# Fitting a nanobody to the helical face of a Cx9C protein

The surface covered by this nanobody was built mostly from helices. It offered a broad spread of leucine, isoleucine, phenylalanine and methionine side chains, mixed with polar groups and flanked by loops. It belonged to the IMS import disulfide relay-system CHCH-CHCH-like Cx9C domain-containing protein of Saccharomycetales. Every structure and every effect on binding described here was computed, not measured.

Target sequence: MDQTKPGFLDQFLLEDISRHCPHQFLSFHQCMTLPQPDPNQCFQQQVDLTKCIKTSVPSFAKIQNECFGKMQAYEACLKMNKSNTKSCSHELQNLRNCAFGTIDK

Starting nanobody: DVQLVESGGGLVQAGGSLRLSCAASGFSFFQLSDYWGRQAPGKGREWVSGILADGTNIAYAKSVKGRFTISRDNAKNTLYLQMNNLKPEDTALYYCARWAWEGQVLPYWGQGTQVTVSS

A model of the two together, with the target as the first chain:
Amino acid sequence: MDQTKPGFLDQFLLEDISRHCPHQFLSFHQCMTLPQPDPNQCFQQQVDLTKCIKTSVPSFAKIQNECFGKMQAYEACLKMNKSNTKSCSHELQNLRNCAFGTIDK
Amino acid sequence: DVQLVESGGGLVQAGGSLRLSCAASGFSFFQLSDYWGRQAPGKGREWVSGILADGTNIAYAKSVKGRFTISRDNAKNTLYLQMNNLKPEDTALYYCARWAWEGQVLPYWGQGTQVTVSS
């Protein structure tokens, strides 16, 4: 199974997000699918969904708890490399591998 | 980090069909949703269609509903737009966008592929 490609982890997290952040997820998706001249108009919906995922999605919380160090390493790498996030692919793969192991239990 | 590259545009007669592809390379922690947009000459951007990363919650702009079909192939990390019964007003630069998690919800954009529909 290629853990770096979209698939089981993404589907599992999306299902859990839908279950625990239904209003935020629906609001974000509806805003992004309306005919609008500027996608940045959905910024508040992005912020609200981000907060909900961090605080209210059990699978994300489990990943944060079990993969905390790898998550911090990836996020730190992204902040250091804002214009070249490709340099963080190792940290990303480590995080995704940990997250997949957490969910596969 | 994700890079998006569109292909499949071209010149087509009214009533014809085209299939656009958006190949994604690179990865994010997880994907949320993908979209197609377009920009006609001398006009602003218009949203066309959207789909969640798990293939659900498909939506279309009113002007393309019933003629265009969005889909994903997760194994190939590719987004598609099947465009049938094309009209001159569908002429535009078509681009894909992806929203994904990178510590927060963030967008990635392709550069676009040109579709020209002649009468």

Residues were numbered sequentially along each chain, with no antibody numbering scheme. Two of the nanobody's binding loops made most of the contacts. CDR1 lay against target residues including Leu13, Ile17 and Leu95, while CDR3 covered target Phe28 and the helix running from Gln46 to Lys54. Each candidate was made from the current lead and compared with it, beginning with the starting nanobody.

## 1. Phe29 to Met and Glu102 to Phe

With Phe29 changed to Met and Glu102 to Phe, predicted affinity worsened. In CDR1, Phe29 had nestled among target Phe60, Ile63, Leu95, Arg96 and Ala99, while Glu102 in CDR3 had hydrogen-bonded to target Tyr74. The candidate could not be placed reliably on the target. Losing either the ring or the hydrogen bond could have been responsible, and neither change was kept.

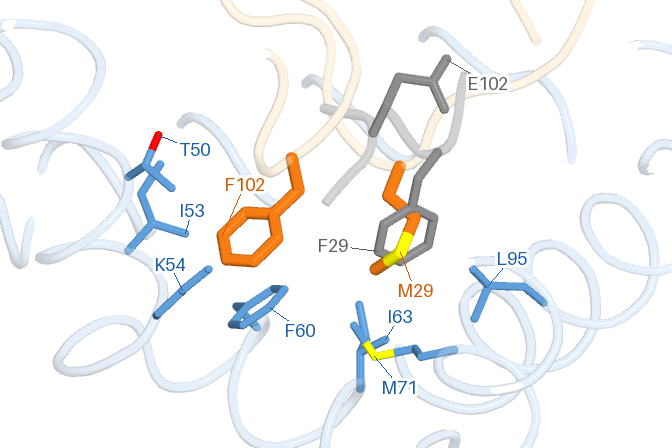
Phe29 to Met and Glu102 to Phe, with old side chains gray, new ones orange, and target residues including Phe60, Ile63 and Leu95 blue. Only one of the repeated predictions is pictured each time, with dashes for its possible hydrogen bonds; the text follows the consensus of the predictions, so the two can differ.

## 2. Phe30 to Asn

Changing Phe30 to Asn was predicted to reduce affinity. This CDR1 ring had rested against target Asp10, Leu13, Ile17 and Phe60. No trustworthy pose emerged for the candidate, but a small polar amide was probably a poor partner for that largely oily patch.

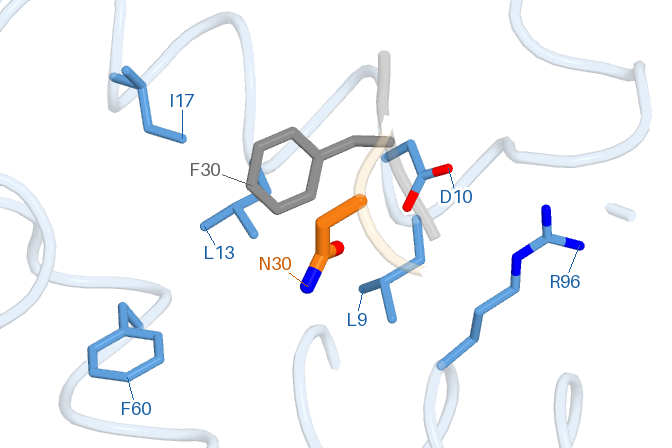
Phe30 to Asn beside target Leu13, Ile17 and Phe60.

## 3. Val105 to Glu

For Val105 to Glu, the computed effect on binding was unfavorable. Val105 in CDR3 had touched target Phe28 and Leu49, with its backbone hydrogen-bonded to Thr50. The new arrangement was uncertain, although burying a carboxylate among nonpolar groups would be expected to carry a cost in lost hydration.

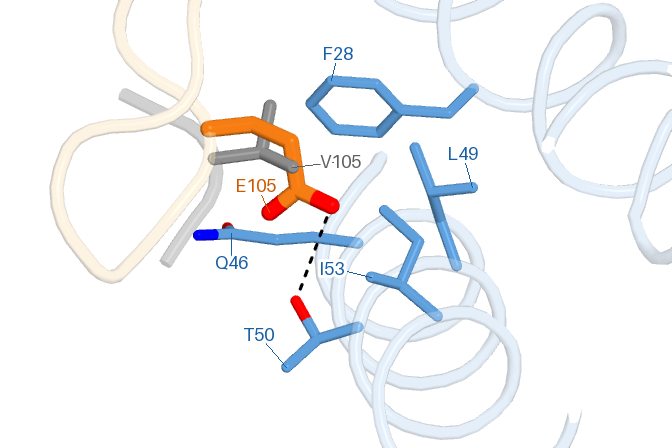
Val105 to Glu near target Phe28, Leu49 and Thr50.

## 4. Phe29 to Ile and Phe30 to Leu

With Phe29 changed to Ile and Phe30 to Leu, modelled affinity fell. The two CDR1 rings had shared target Phe60 and together reached from Leu13 to Leu95. Both replacements were hydrophobic, so size or shape may have mattered. Without a dependable pose, and with both changed at once, this candidate could not show which was at fault.

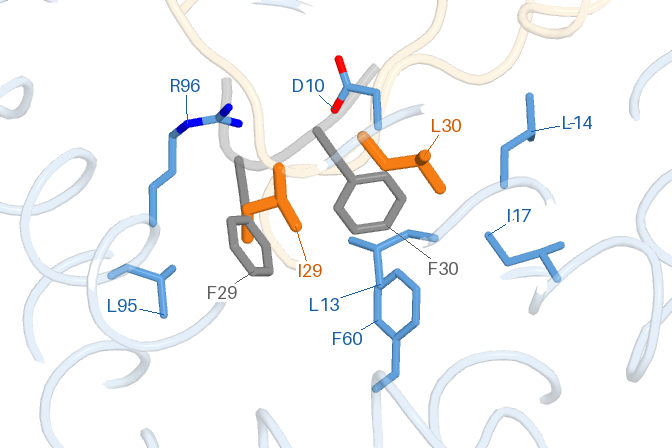
Phe29 to Ile and Phe30 to Leu among target Leu13, Phe60 and Leu95.

## 5. Leu32 to Thr and Gly103 to Thr

Incorporating Leu32 to Thr and Gly103 to Thr was predicted to weaken binding. Leu32 in CDR1 had only grazed target Leu14 and Ile17, as Gly103 in CDR3 had grazed target Thr50 and Lys54. These faint contacts did not explain the result, and the new pose was unreliable. A branched threonine might have disturbed the shape of either loop.

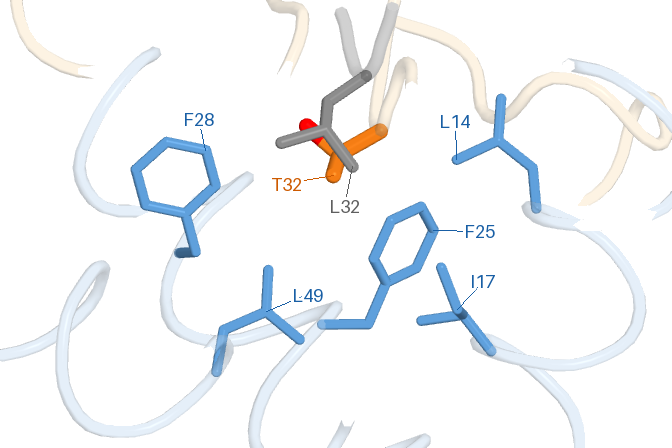
Leu32 to Thr near target Leu14, Ile17 and Phe25.

## 6. Phe30 to Tyr

The change of Phe30 to Tyr had an unfavorable predicted effect on binding. Tyrosine preserved the ring that had met target Leu13, Ile17 and Phe60, adding only a hydroxyl. Its placement was uncertain, but the result suggested that this patch had little tolerance for extra length or polarity.

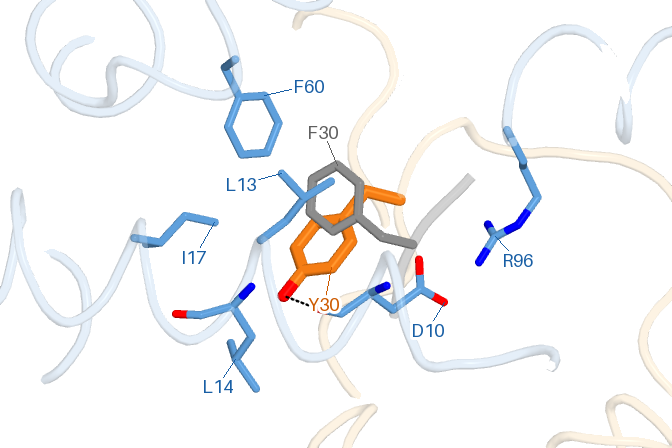
Phe30 to Tyr beside target Leu13, Ile17 and Phe60.

## 7. Phe30 to His and Leu52 to Val

After Phe30 was changed to His and Leu52 to Val, computed affinity worsened. Histidine offered a more polar ring to the patch around target Leu13, and valine shortened the CDR2 side chain that had reached target Phe25. Either could have hurt, and no convincing complex was obtained.

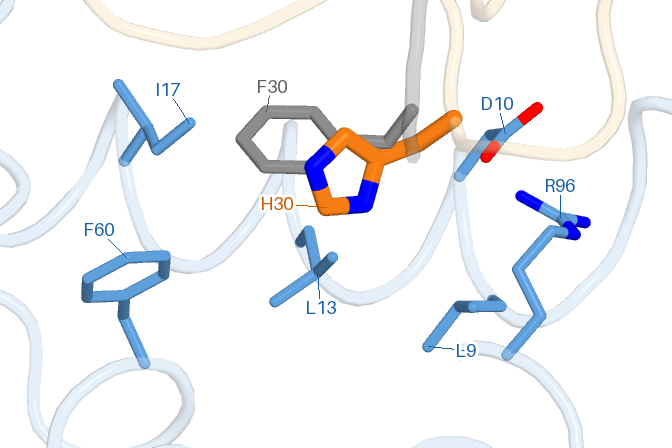
Phe30 to His, laid onto the earlier design's pose, near target Leu13, Ile17 and Phe60.

## 8. Trp99 to Lys and Trp101 to Tyr

Changing Trp99 to Lys and Trp101 to Tyr was predicted to reduce affinity. In CDR3, Trp99 had covered target Phe28, Met32 and Gln46, and Trp101 had lain against target Thr50, Ile53, Lys54 and Phe60. A charge beside target Phe28 and Met32 was one plausible problem, though the pose was unresolved and the changes came together. The starting nanobody remained the current lead.

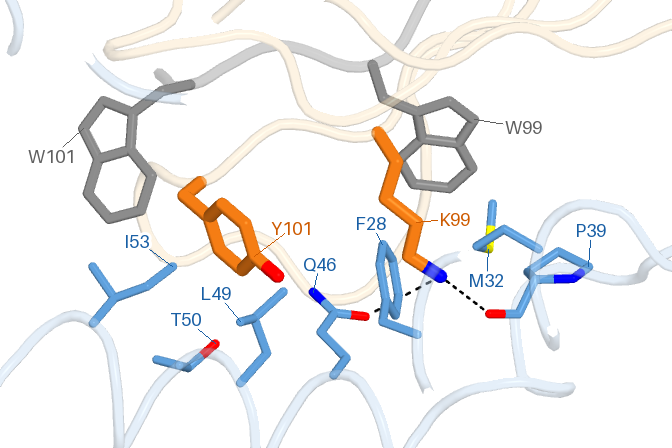
Trp99 to Lys and Trp101 to Tyr with target Phe28, Met32, Thr50 and Ile53.

## 9. Trp99 to Ala and Pro107 to Ile

For Trp99 to Ala with Pro107 to Ile, the computed effect on binding was strongly favorable. The binder's Ala99 retained contact only with target Phe28. However, Ile107, replacing a CDR3 proline with no steady contact, now met target Phe28, Met32 and Gln46, the patch the tryptophan had covered. Binder Tyr35 also gained a hydrogen bond to target His29, while binder Asp1 lost one to target Thr85.

The small alanine may have made room for the isoleucine, so that the two worked as a pair. Both were carried forward in the new lead.

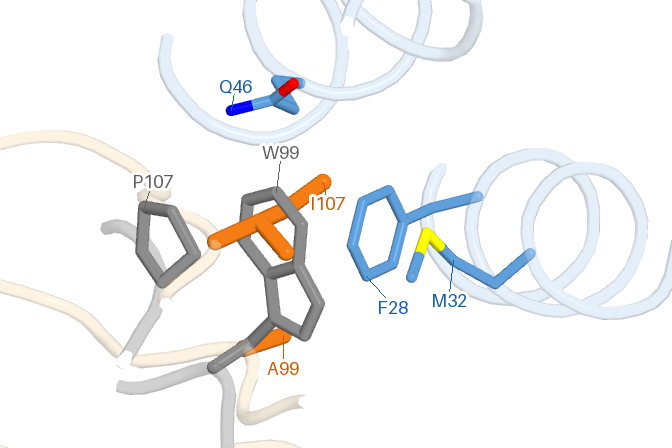
Trp99 to Ala and Pro107 to Ile against target Phe28, Met32 and Gln46.

## 10. Phe30 to Leu

With Phe30 changed to Leu, predicted affinity improved. Leucine kept the contacts with target Asp10, Leu13 and Leu14 but gave up Ile17, and the binder's neighboring Phe29 gained contact with target Leu13. A smaller nonpolar side chain perhaps let CDR1 settle more comfortably. This became the current lead. The same change had appeared in candidate 4, so that loss probably reflected Ile29 or the earlier CDR3.

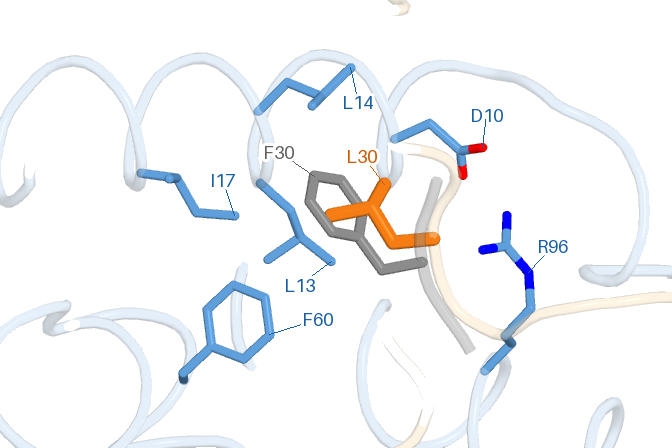
Phe30 to Leu beside target Asp10, Leu13, Leu14 and Ile17.

## 11. Leu32 to Asp

Incorporating Leu32 to Asp was predicted to leave affinity about the same. Leucine had brushed target Leu14, Ile17 and Phe25, whereas aspartate pressed against Leu14 and hydrogen-bonded to target His29. Binder Tyr35 meanwhile lost its own bond to that histidine, so one partner apparently just replaced another. The change was not kept.

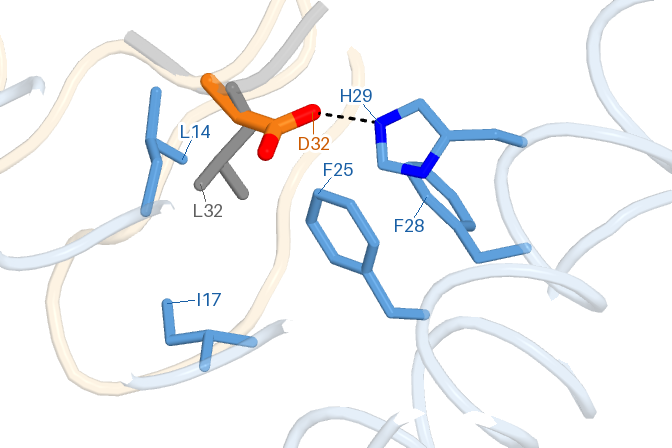
Leu32 to Asp near target Leu14, Phe25 and His29.

## 12. Phe27 to Thr

The modelled effect of Phe27 to Thr on binding was essentially neutral. The CDR1 ring had touched target Ser89 and Leu92, and threonine retained only Leu92. The ring seemed to contribute little in that location, and the current lead stood.

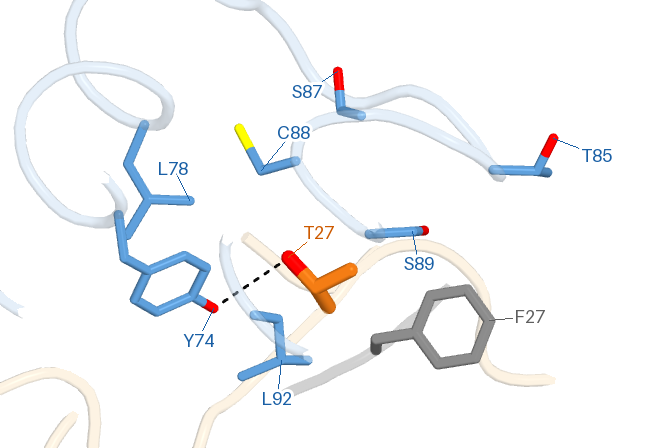
Phe27 to Thr beside target Ser89 and Leu92.

## 13. Val105 to Ser

With Val105 changed to Ser, predicted affinity worsened sharply. Serine preserved the backbone hydrogen bonds to target Gln46 and Thr50 but lost the packing against Phe28, Leu49 and Thr50. Binder Trp109 also parted from target Met32. Together with the glutamate result, this suggested that the site needed nonpolar bulk, for which backbone bonds were no substitute. Valine stayed.

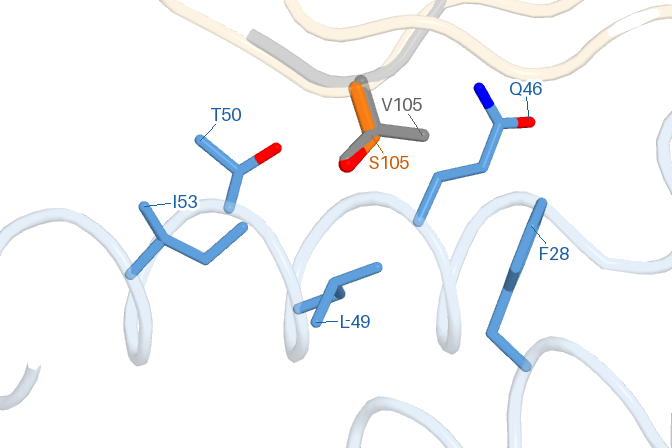
Val105 to Ser among target Phe28, Gln46, Leu49 and Thr50.

## 14. Phe27 to Trp and Trp101 to Tyr

Incorporating Phe27 to Trp and Trp101 to Tyr was predicted to boost affinity. Binder position 27 left target Ser89 and Leu92 and laid its larger ring against the target loop of Thr4, Lys5 and Pro6. Tyr101 kept target Ile53 and Phe60 while releasing Thr50 and Lys54. Nearby, binder Gly103 gained a backbone hydrogen bond to target Lys54, and binder Phe29 reached target Ile63.

Aromatic rings often pair well with proline, but the gain could have come from either change. Both entered the current lead.

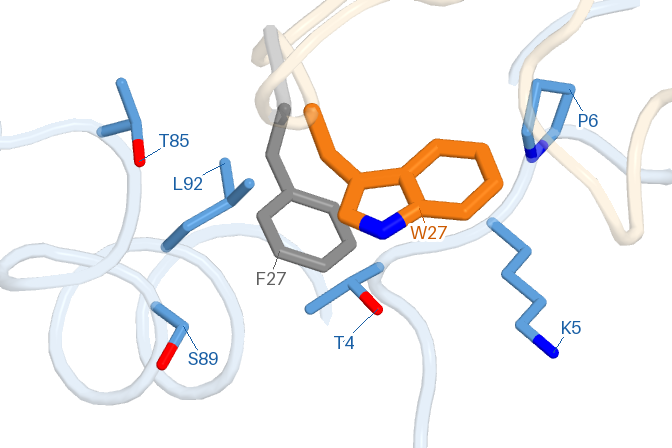
Phe27 to Trp with target Thr4, Lys5, Pro6, Ser89 and Leu92.

## 15. Trp27 to Tyr and Tyr35 to Arg

For Trp27 to Tyr with Tyr35 to Arg, the computed effect on binding was negligible. In CDR1, Tyr27 held only Pro6 of the target loop, and Arg35 kept target Met32 but lost His29. Binder Ser33 took over the hydrogen bond to that histidine, which may have offset the loss. Neither change was adopted.

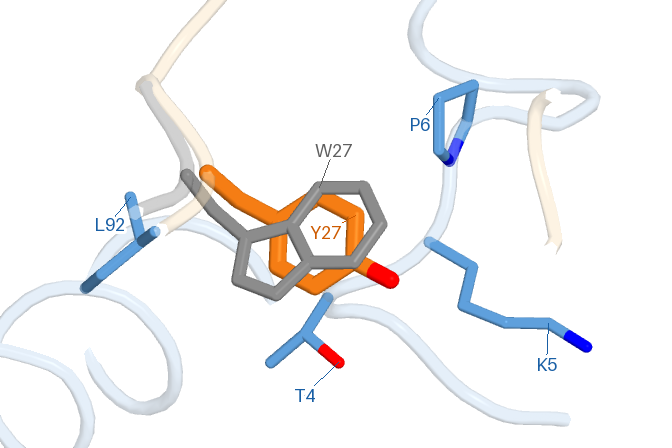
Trp27 to Tyr beside target Thr4, Lys5 and Pro6.

## 16. Trp27 to Leu and Phe29 to Gly

With Trp27 changed to Leu and Phe29 to Gly, modelled affinity fell steeply. Neither new residue made steady contact. Position 27 let go of the loop around target Pro6, and position 29 vacated target Leu13, Ile63, Leu95, Arg96 and Ala99. Even in CDR3, Glu102 lost its hydrogen bond to target Tyr74.

Since position 27 had tolerated threonine, removal of the Phe29 ring was the likelier cause, although it was not tested alone. The current lead was retained.

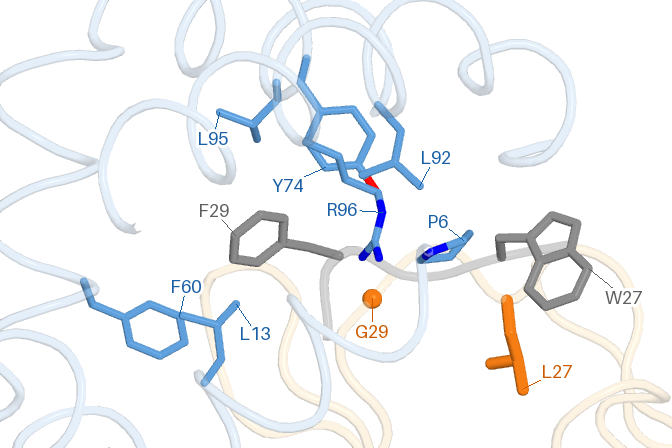
Phe29 to Gly and Trp27 to Leu near target Pro6, Leu13, Leu95 and Arg96.

## 17. Leu106 to Arg

Changing Leu106 to Arg was not predicted to alter affinity appreciably. Both side chains only skimmed target Gln46. This CDR3 position probably faced mostly toward solvent, where a charge would cost little and gain little. Leucine stayed.

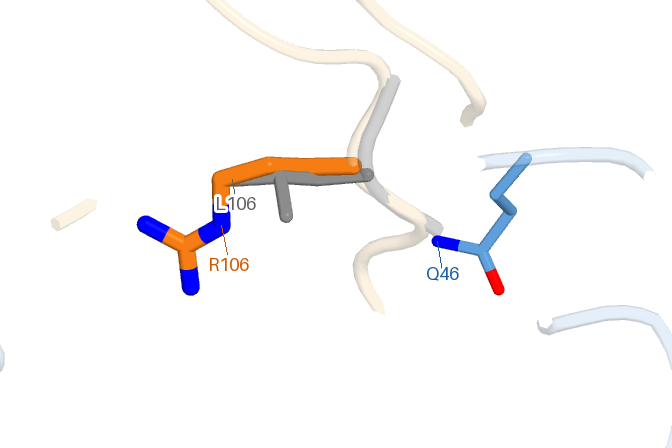
Leu106 to Arg near target Gln46.

## 18. Gln31 to Val and Ala97 to Val

The predicted effect of Gln31 to Val with Ala97 to Val was about neutral. In CDR1, Gln31 had lightly touched target Pro6, Asp10 and Leu14, and valine grazed only Leu14. At the base of CDR3, position 97 remained in marginal contact with target Met32. Extra hydrophobicity apparently achieved little without close packing, and neither change was kept.

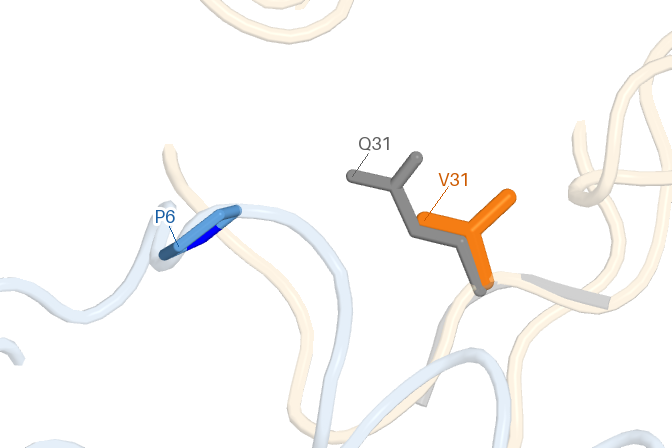
Gln31 to Val near target Pro6.

## The final design and what the target favored

Candidate 14 was the best overall, with a confidently modelled interface and far better predicted binding than the start. It carried Phe27 to Trp, Phe30 to Leu, Trp99 to Ala, Trp101 to Tyr and Pro107 to Ile.

Final nanobody: DVQLVESGGGLVQAGGSLRLSCAASGWSFLQLSDYWGRQAPGKGREWVSGILADGTNIAYAKSVKGRFTISRDNAKNTLYLQMNNLKPEDTALYYCARAAYEGQVLIYWGQGTQVTVSS

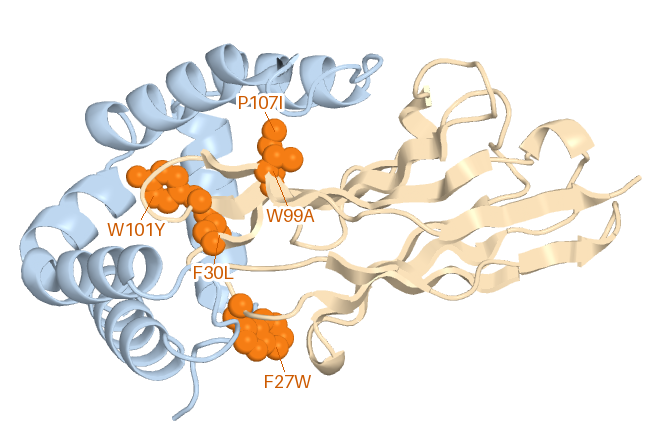
The whole final complex, with the target pale blue, the binder pale orange and side chains that differ from the start as orange spheres.

The predictions favored well-fitted nonpolar side chains on two regions of the target. In CDR1, this meant keeping the Phe29 ring against target Ile63 and Leu95, with a compact Leu30 against target Leu13 and Leu14. In CDR3, it meant branched Val105 and Ile107, alongside a small Ala99, covering target Phe28, Met32 and Leu49.

The aromatic pair Trp27 and Tyr101 extended the binder's coverage, although position 27 accepted other residues. Hydrogen bonds supported the packing, from binder Tyr35 to target His29, from binder Glu102 to target Tyr74, and from the CDR3 backbone to target Gln46, Thr50 and Lys54.

The predictions disfavored polar side chains at binder positions 30 and 105, and every combination that replaced Phe29. The pairs containing Lys99 or Thr103 also fared worse, while changes at the lightly engaged positions 31, 32, 97 and 106 offered no predicted gain.